How does a small protein hold on to a surface where greasy side chains sit right beside charged ones? Covering nonpolar atoms is usually favorable, but covering a charge strips away its water, a cost that a suitable partner has to repay. This site on 6-carboxy-5,6,7,8-tetrahydropterin synthase, from a Pseudobdellovibrionaceae bacterium, mixes both kinds of chemistry across loops and helices.

The target sequence is: MKNQNHKIPPSSPNPPIPSVELKLDFFLESARFLKFLPSTHPCAQLHGHSFKVILAFRGSIQPQIGWLEDYVVLEKKLRPILKQLDHQVLNEIPGLENPTTELICVWLYDKIKRKIKSLHQVTIRETHNTECSYPI

The starting design is a 92-residue minibinder: NPIDPAAKDGLRRLVIRMLREKARRTGQTYTDAEFDGMFEYIFRNLVSLYEDDFPSEEVNETFFQFMSRVLGQPLTEEQRRELRRHIRRIFQ

This is the structural model for those sequences.
């Protein structure tokens, strides 16, 4: 997971407080099967899958400190949630018994948003040309 | 459990003292209201860490790293000890 603490230089006297979006991305390596597909479909069988996850956080910069979210605090709060999915069989996770990309996206948003209120959106990319984002 | 206001105020005084020292060291000037806003931001981060099921020593260490970044320098052993004492009063 590549994370940075984005420090904003002091702004001019009396500017509007900027609203920013901080994005973090990382990969999850998980296994899953999609039970509702015909048994002859390859995705109906247990298989490994790499997901690129993009978390978007939004809000106003804390003006005297100069950042939206501290990287160390974010990483600490995200790690236990991400560990539930990474290198795991997703079907074994309560609430992800049918772990479509769409449902994984909703699950991640729900779990992270409860702990980090600045979360705006979760995006999951399975391939270079497809992605799912929640919420819209 | 609601946070005891007297315990929070003790932490506030300690943290604002640290912020005033940083401001002096870096040539920055802030109003009392701005220092209080900085404390409230810092306190929200601390509370957020304690809302999870992390062991207290991990929460404290994460918070100390956060404070070091806010202050732009490592915490002294005395600062760590004082912070731990006030945090214990708040979260037991």
């Amino acid at each position: 997971m590549k994370n940075q603490n984005h420090k904003i230089p002091p702004s001019s006297p009396n500017p509007p407080i900027p609203s920013v979006e901080l994005k973090l991305d990382f990969f999850l390596e998980s296994a899953r099967f999609l039970k509702f597909l015909p048994s002859t479909h390859p995705c109906a069988q247990l298989h490994g899958h790499s997901f690129k996850v993009i978390l978007a956080f939004r809000g106003s910069i804390q003006p005297q400190i100069g950042w939206l979210e501290d990287y160390v605090v974010l990483e600490k709060k995200l790690r236990p949630i991400l560990k539930q999915l990474d290198h795991q069989v997703l079907n074994e996770i309560p609430g992800l018994e049918n772990p479509t990309t769409e449902l994984i996206c909703v699950w991640l948003y729900d779990k992270i948003k409860r702990k980090i209120k600045s979360l705006h959106q979760v995006t999951i990319r399975e391939t270079h040309n497809t992605e799912c984002s929640y919420p819209i | 459990n609601p946070i005891d206001p007297a315990a929070k105020d003790g932490l506030r005084r300690l943290v604002i003292r640290m912020l005033r020292e940083k401001a002096r060291r870096t040539g920055q000037t802030y109003t009392d209201a701005e220092f209080d806003g900085m404390f409230e931001y810092i306190f929200r981060n601390l509370v957020s860490l304690y809302e999870d099921d992390f062991p207290s020593e991990e929460v404290n260490e994460t918070f100390f790293q956060f404070m070091s970044r806010v202050l732009g320098q490592p915490l002294t052993e005395e600062q760590r000890r004082e912070l731990r004492r006030h945090i214990r009063r708040i979260f037991q």

Every verdict on binding here is a prediction from a modeled interface, with structures and outcomes both computed rather than measured. A script chooses each substitution and applies it to the best design so far, called the reference.

What does A7->D do in the binder's first helix, where the alanine makes no steady contact with the target? It brings a large predicted gain. The aspartate has no steady partner either, though binder R69 now rests against target V72. The effect may be indirect, as the contacts do not really explain its size. This variant becomes the reference, and D7 is carried forward.

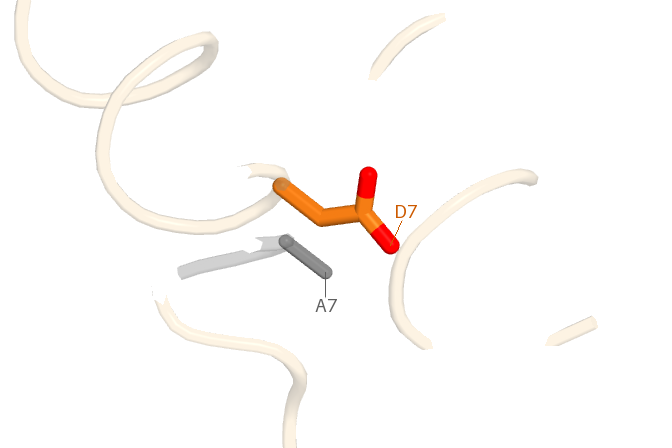
A7->D, with the old side chain gray and the new one orange; target residues, blue in these close-ups, are too distant to appear here. Only one of the repeated predictions is pictured each time, with dashes for its possible hydrogen bonds; the description keeps to bonds found in a majority of the models.

What happens with R69->E, which replaces a third-helix arginine that forms a salt bridge with target D70 and touches target V72? The variant is predicted to bind far more weakly. The binder adopts a different pose, with its glutamate against target P38. Repulsion from D70 plausibly disfavors the original arrangement.

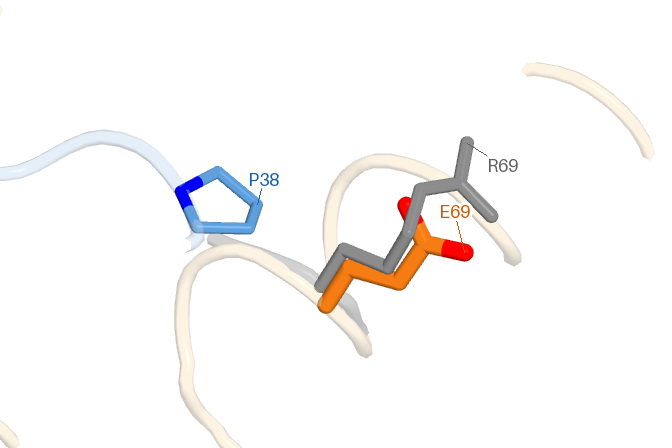
R69->E near target P38, with the old binder laid onto the new pose.

How does F54->Q fare, in a binder loop whose phenylalanine lies against target K76 and P80? It underperforms in silico. The glutamine finds no lasting contact, and although binder E58 gains a salt bridge to target R79, binder D52 loses its bridge to target K77. The ring probably covers proline and the carbon stem of lysine better than a polar amide can.

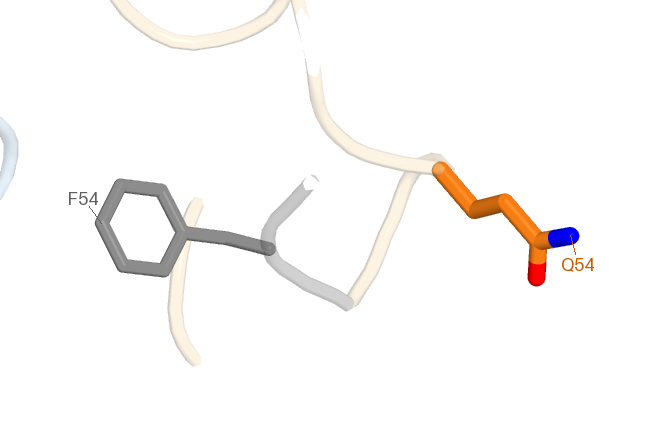
F54->Q, with the old binder laid onto the new pose and no target residue near enough to draw.

In the binder's second helix, M38 nestles against target Q64 and I65, so what follows from M38->S? The result is a predicted loss. Serine hydrogen-bonds to Q64 but no longer reaches I65. Other contacts shift both ways: binder V70 picks up target I65, for example, while binder S48 and D52 each lose a bond to target K77. The new hydrogen bond seems a poor trade for methionine's nonpolar reach.

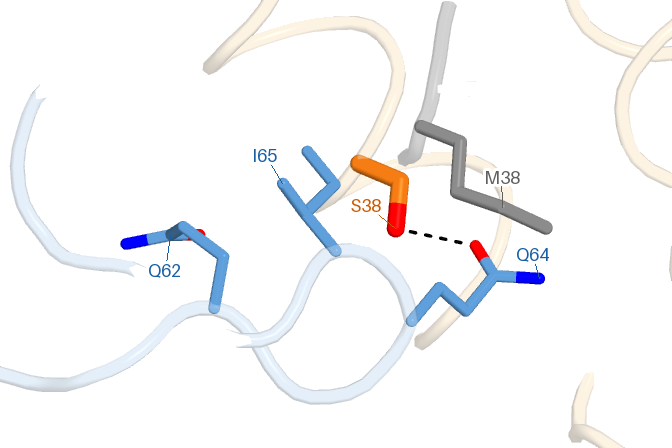
M38->S beside target Q62, Q64 and I65.

What about R69->K, which keeps a positive charge at the binder position that meets target D70 and V72? By the model, this variant is much less likely to bind, and it cannot be placed reliably on the target. Charge alone appears insufficient. Arginine's flat guanidinium group offers a hydrogen-bonding geometry and a packing surface that lysine lacks.

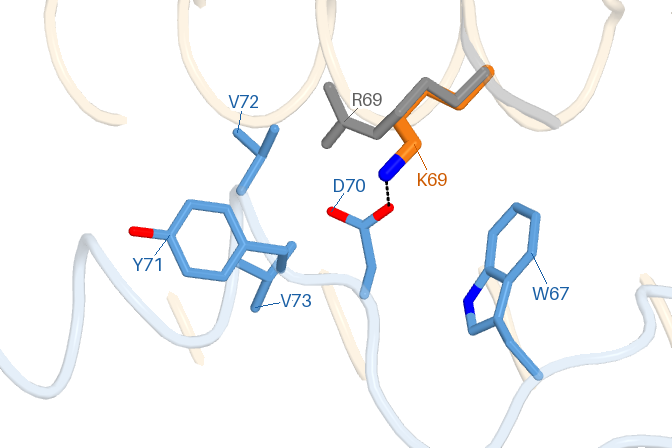
R69->K with target W67, D70, Y71, V72 and V73.

How does the design respond to F66->K, at a third-helix ring that sits against target D70 and V73? It underperforms by a wide margin in silico, with no trustworthy bound arrangement. Lysine could in principle pair with D70, but this spot likely needs a broad nonpolar face over the valine.

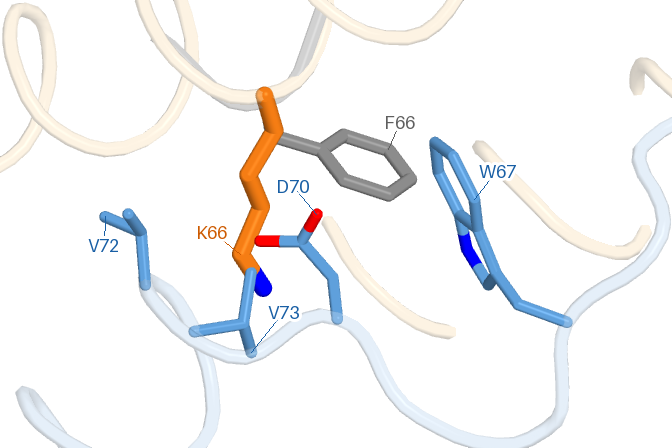
F66->K laid onto the earlier pose, with target W67, D70, V72 and V73.

Binder Y30 leans on target Q64 from a loop, so what comes of Y30->M? The variant is expected to be a much weaker binder. Its placement is too uncertain to read new contacts from. Tyrosine may give the glutamine a flat surface, or steady its own loop, in a way that flexible methionine cannot.

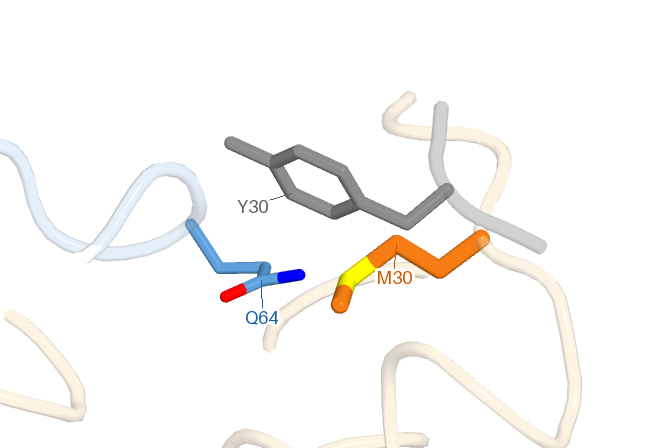
Y30->M next to target Q64.

What is the effect of E58->W, where the binder's third helix forms a salt bridge with target K76? Binding is predicted to weaken. Tryptophan lies against K76 without pairing its charge, binder L49 loses contact with target V73 and K76, and the backbone hydrogen bond from binder S48 to target K77 disappears. The bulky ring may be unsettling its neighbors as well as removing an ion pair.

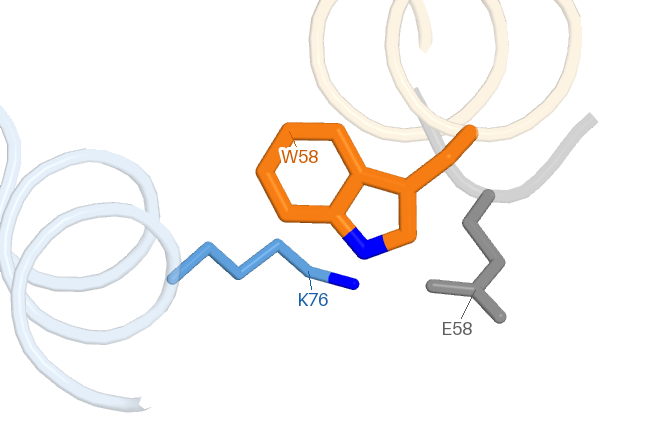
E58->W next to target K76.

Where does R69->M lead, putting a long neutral chain in place of the binder arginine that meets target D70 and V72? It leads to a large predicted loss, and no dependable complex emerges. Taken with the glutamate and lysine variants, this suggests that the position needs both the charge and the shape of arginine.

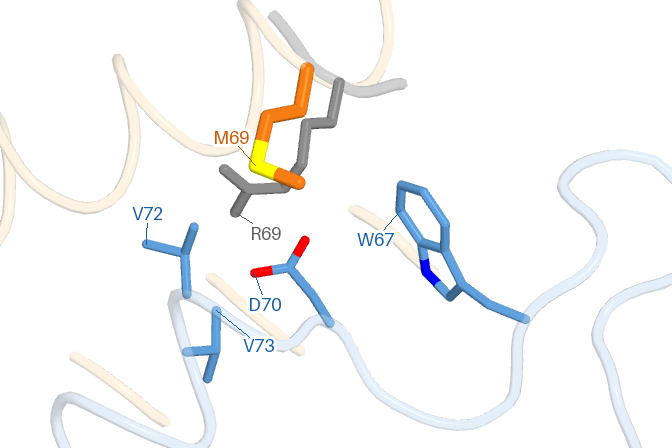
R69->M with target W67, D70, V72 and V73.

How does M38->H play out, at the binder methionine touching target Q64 and I65? The model rates this variant far less likely to bind and leaves its position unresolved. A rigid, polar ring probably cannot follow the contour of the target loop as methionine does.

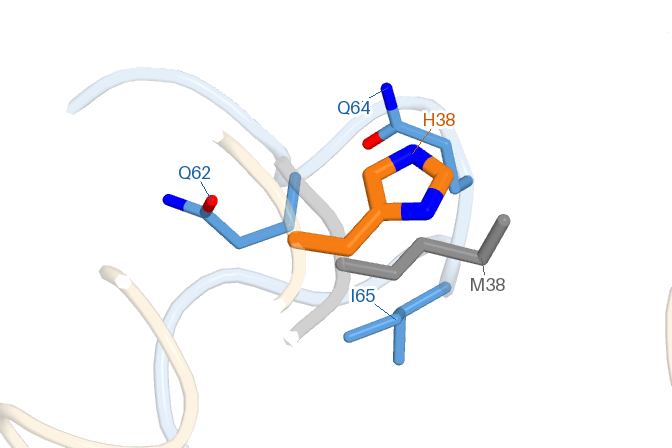
M38->H beside target Q62, Q64 and I65.

What does Y41->V change? This second-helix tyrosine contacts target Q62, I65 and W67, and hydrogen-bonds to W67 and the backbone of target L68. The variant is predicted to bind much more weakly, and no convincing pose is found. Valine has neither the reach nor the hydroxyl for that combination of contacts, which likely accounts for the drop.

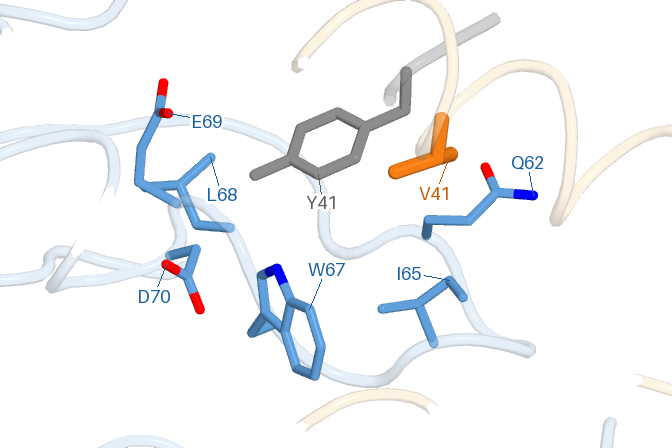
Y41->V among target Q62, I65, W67, L68, E69 and D70.

Binder G37, also in the second helix, only grazes target Q62, so how does G37->Y compare? It heavily underperforms the reference in silico. The tyrosine does hydrogen-bond to Q62, but binder M38 loses target I65, and binder S48 and D52 each give up a bond to target K77. The added bulk may nudge the helix out of place.

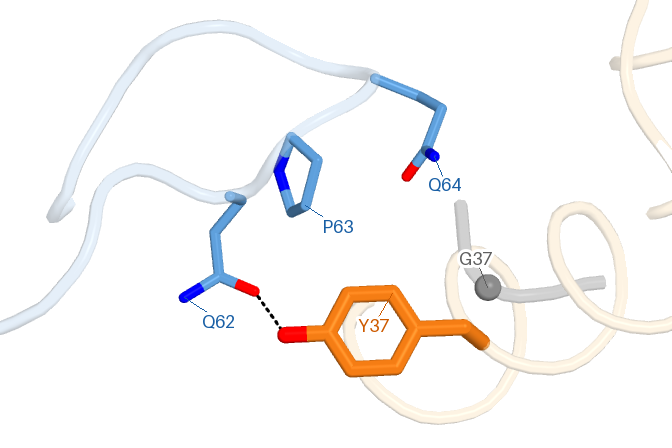
G37->Y beside target Q62, P63 and Q64.

What happens when M38->E brings a charge to the binder position facing target Q64 and I65? A large loss is predicted. Glutamate still touches both residues, and binder V70 also reaches I65, but binder E34 leaves Q64, while binder S48 and D52 each lose a link to target K77. Holding an unpaired charge against isoleucine is probably costly. Like serine and histidine, glutamate is more polar than this position seems to tolerate.

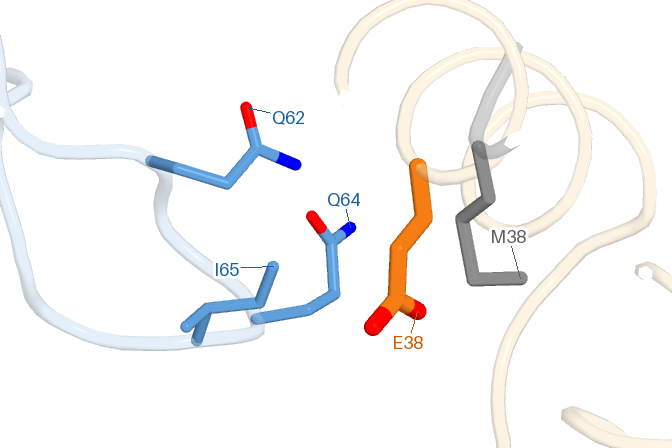
M38->E beside target Q62, Q64 and I65.

What does F54->Y do by adding a hydroxyl to the binder ring that covers target K76 and P80? The variant is expected to be a weaker binder. Tyrosine keeps both contacts and adds a hydrogen bond to the K76 backbone. Binder E58 also gains packing against K76, while binder D52 loses its packing against target K115. These contacts do not clearly explain the result, though the glutamine variant also points to a preference for a fully nonpolar side chain.

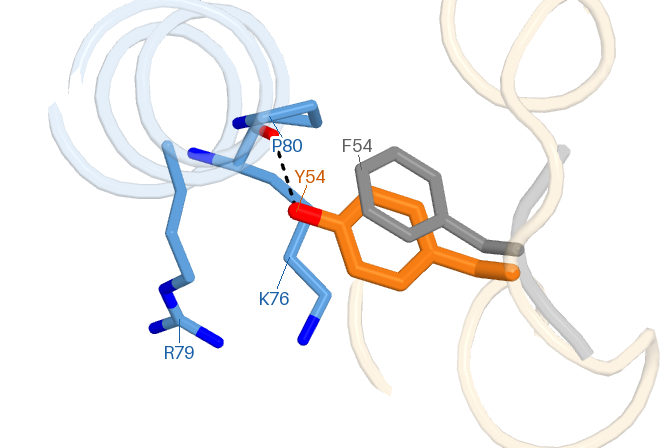
F54->Y with target K76, R79 and P80.

What comes of Y41->D, at the binder tyrosine that engages target Q62, I65, W67 and L68? It gives a large predicted loss, with no reliable placement on the target. As with valine, the ring and its far-reaching hydroxyl are gone, and a charge beside nonpolar residues probably adds to the cost.

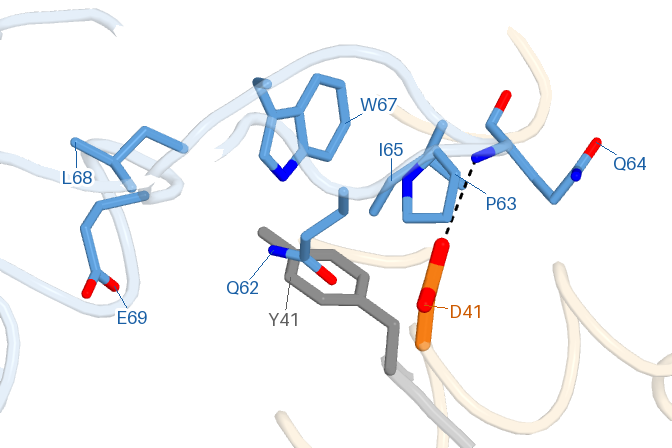
Y41->D among target Q62, P63, Q64, I65, W67, L68 and E69.

How does Q65->M fare, where a glutamine in the binder's third helix rests on target V72? It outperforms the reference in silico. Methionine keeps the V72 contact, and binder R69 now packs against its salt-bridge partner, target D70. A nonpolar chain of similar length is plausibly a better match for valine than an amide is. This variant becomes the reference, carrying both D7 and M65.

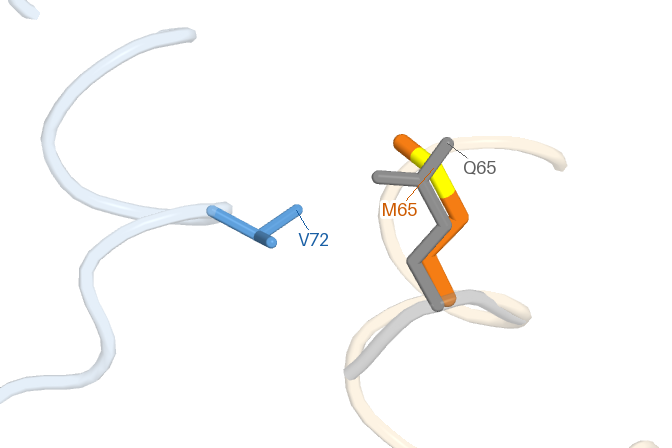
Q65->M next to target V72.

What follows from S48->G, where the binder's second helix hydrogen-bonds to target K77 through both backbone and side chain? The variant is predicted to bind far more weakly than the reference. Glycine only brushes K77, and binder D52 loses its salt bridge to that lysine. Binder Y41 and R69 stop packing against target W67, although Y41 gains a hydrogen bond to it. Serine may hold K77 in position, and glycine may also loosen the helix.

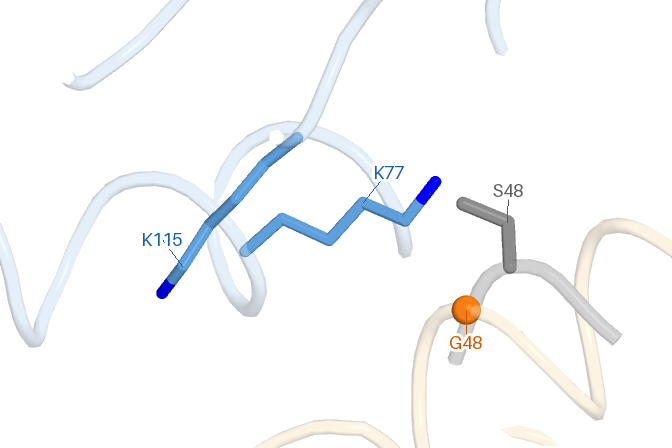
S48->G with target K77 and K115.

The best design overall combines A7->D and Q65->M, and is predicted to bind far more tightly than the start, with a confidently modeled interface. Its sequence is: NPIDPADKDGLRRLVIRMLREKARRTGQTYTDAEFDGMFEYIFRNLVSLYEDDFPSEEVNETFFMFMSRVLGQPLTEEQRRELRRHIRRIFQ

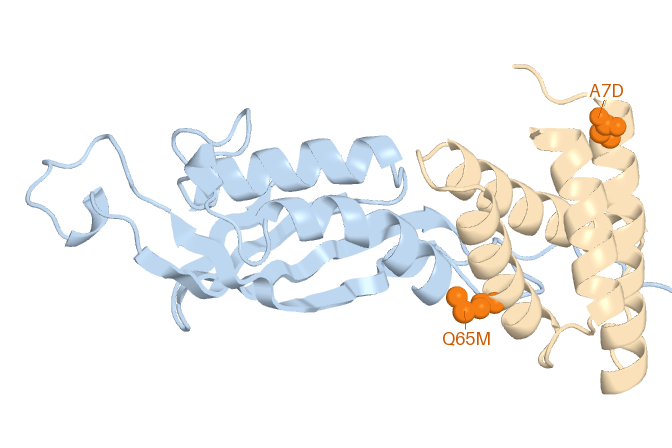
The whole final complex, with the target pale blue, the binder pale orange and the side chains changed by A7->D and Q65->M as orange spheres.

The predictions favor a binder that meets the target loop from Q62 to L68 with aromatic and nonpolar side chains: tyrosines at binder positions 30 and 41, and methionine at 38. Around target W67, D70, V72 and V73, they favor binder F66, a nonpolar M65 and specifically arginine at 69. The target's lysines appear to need both kinds of partner, with binder S48, D52 and E58 engaging their charged tips while binder L49 and F54 cover target K76. Away from the interface, aspartate is favored at binder position 7, for reasons the contacts leave open.

The predictions argue against adding polarity at binder positions 38, 54 or 66, shortening 41 or 48, and placing bulky rings at 37 or 58. A new hydrogen bond is no guarantee of a predicted gain here, especially when it comes at the expense of the existing bonds to target K77.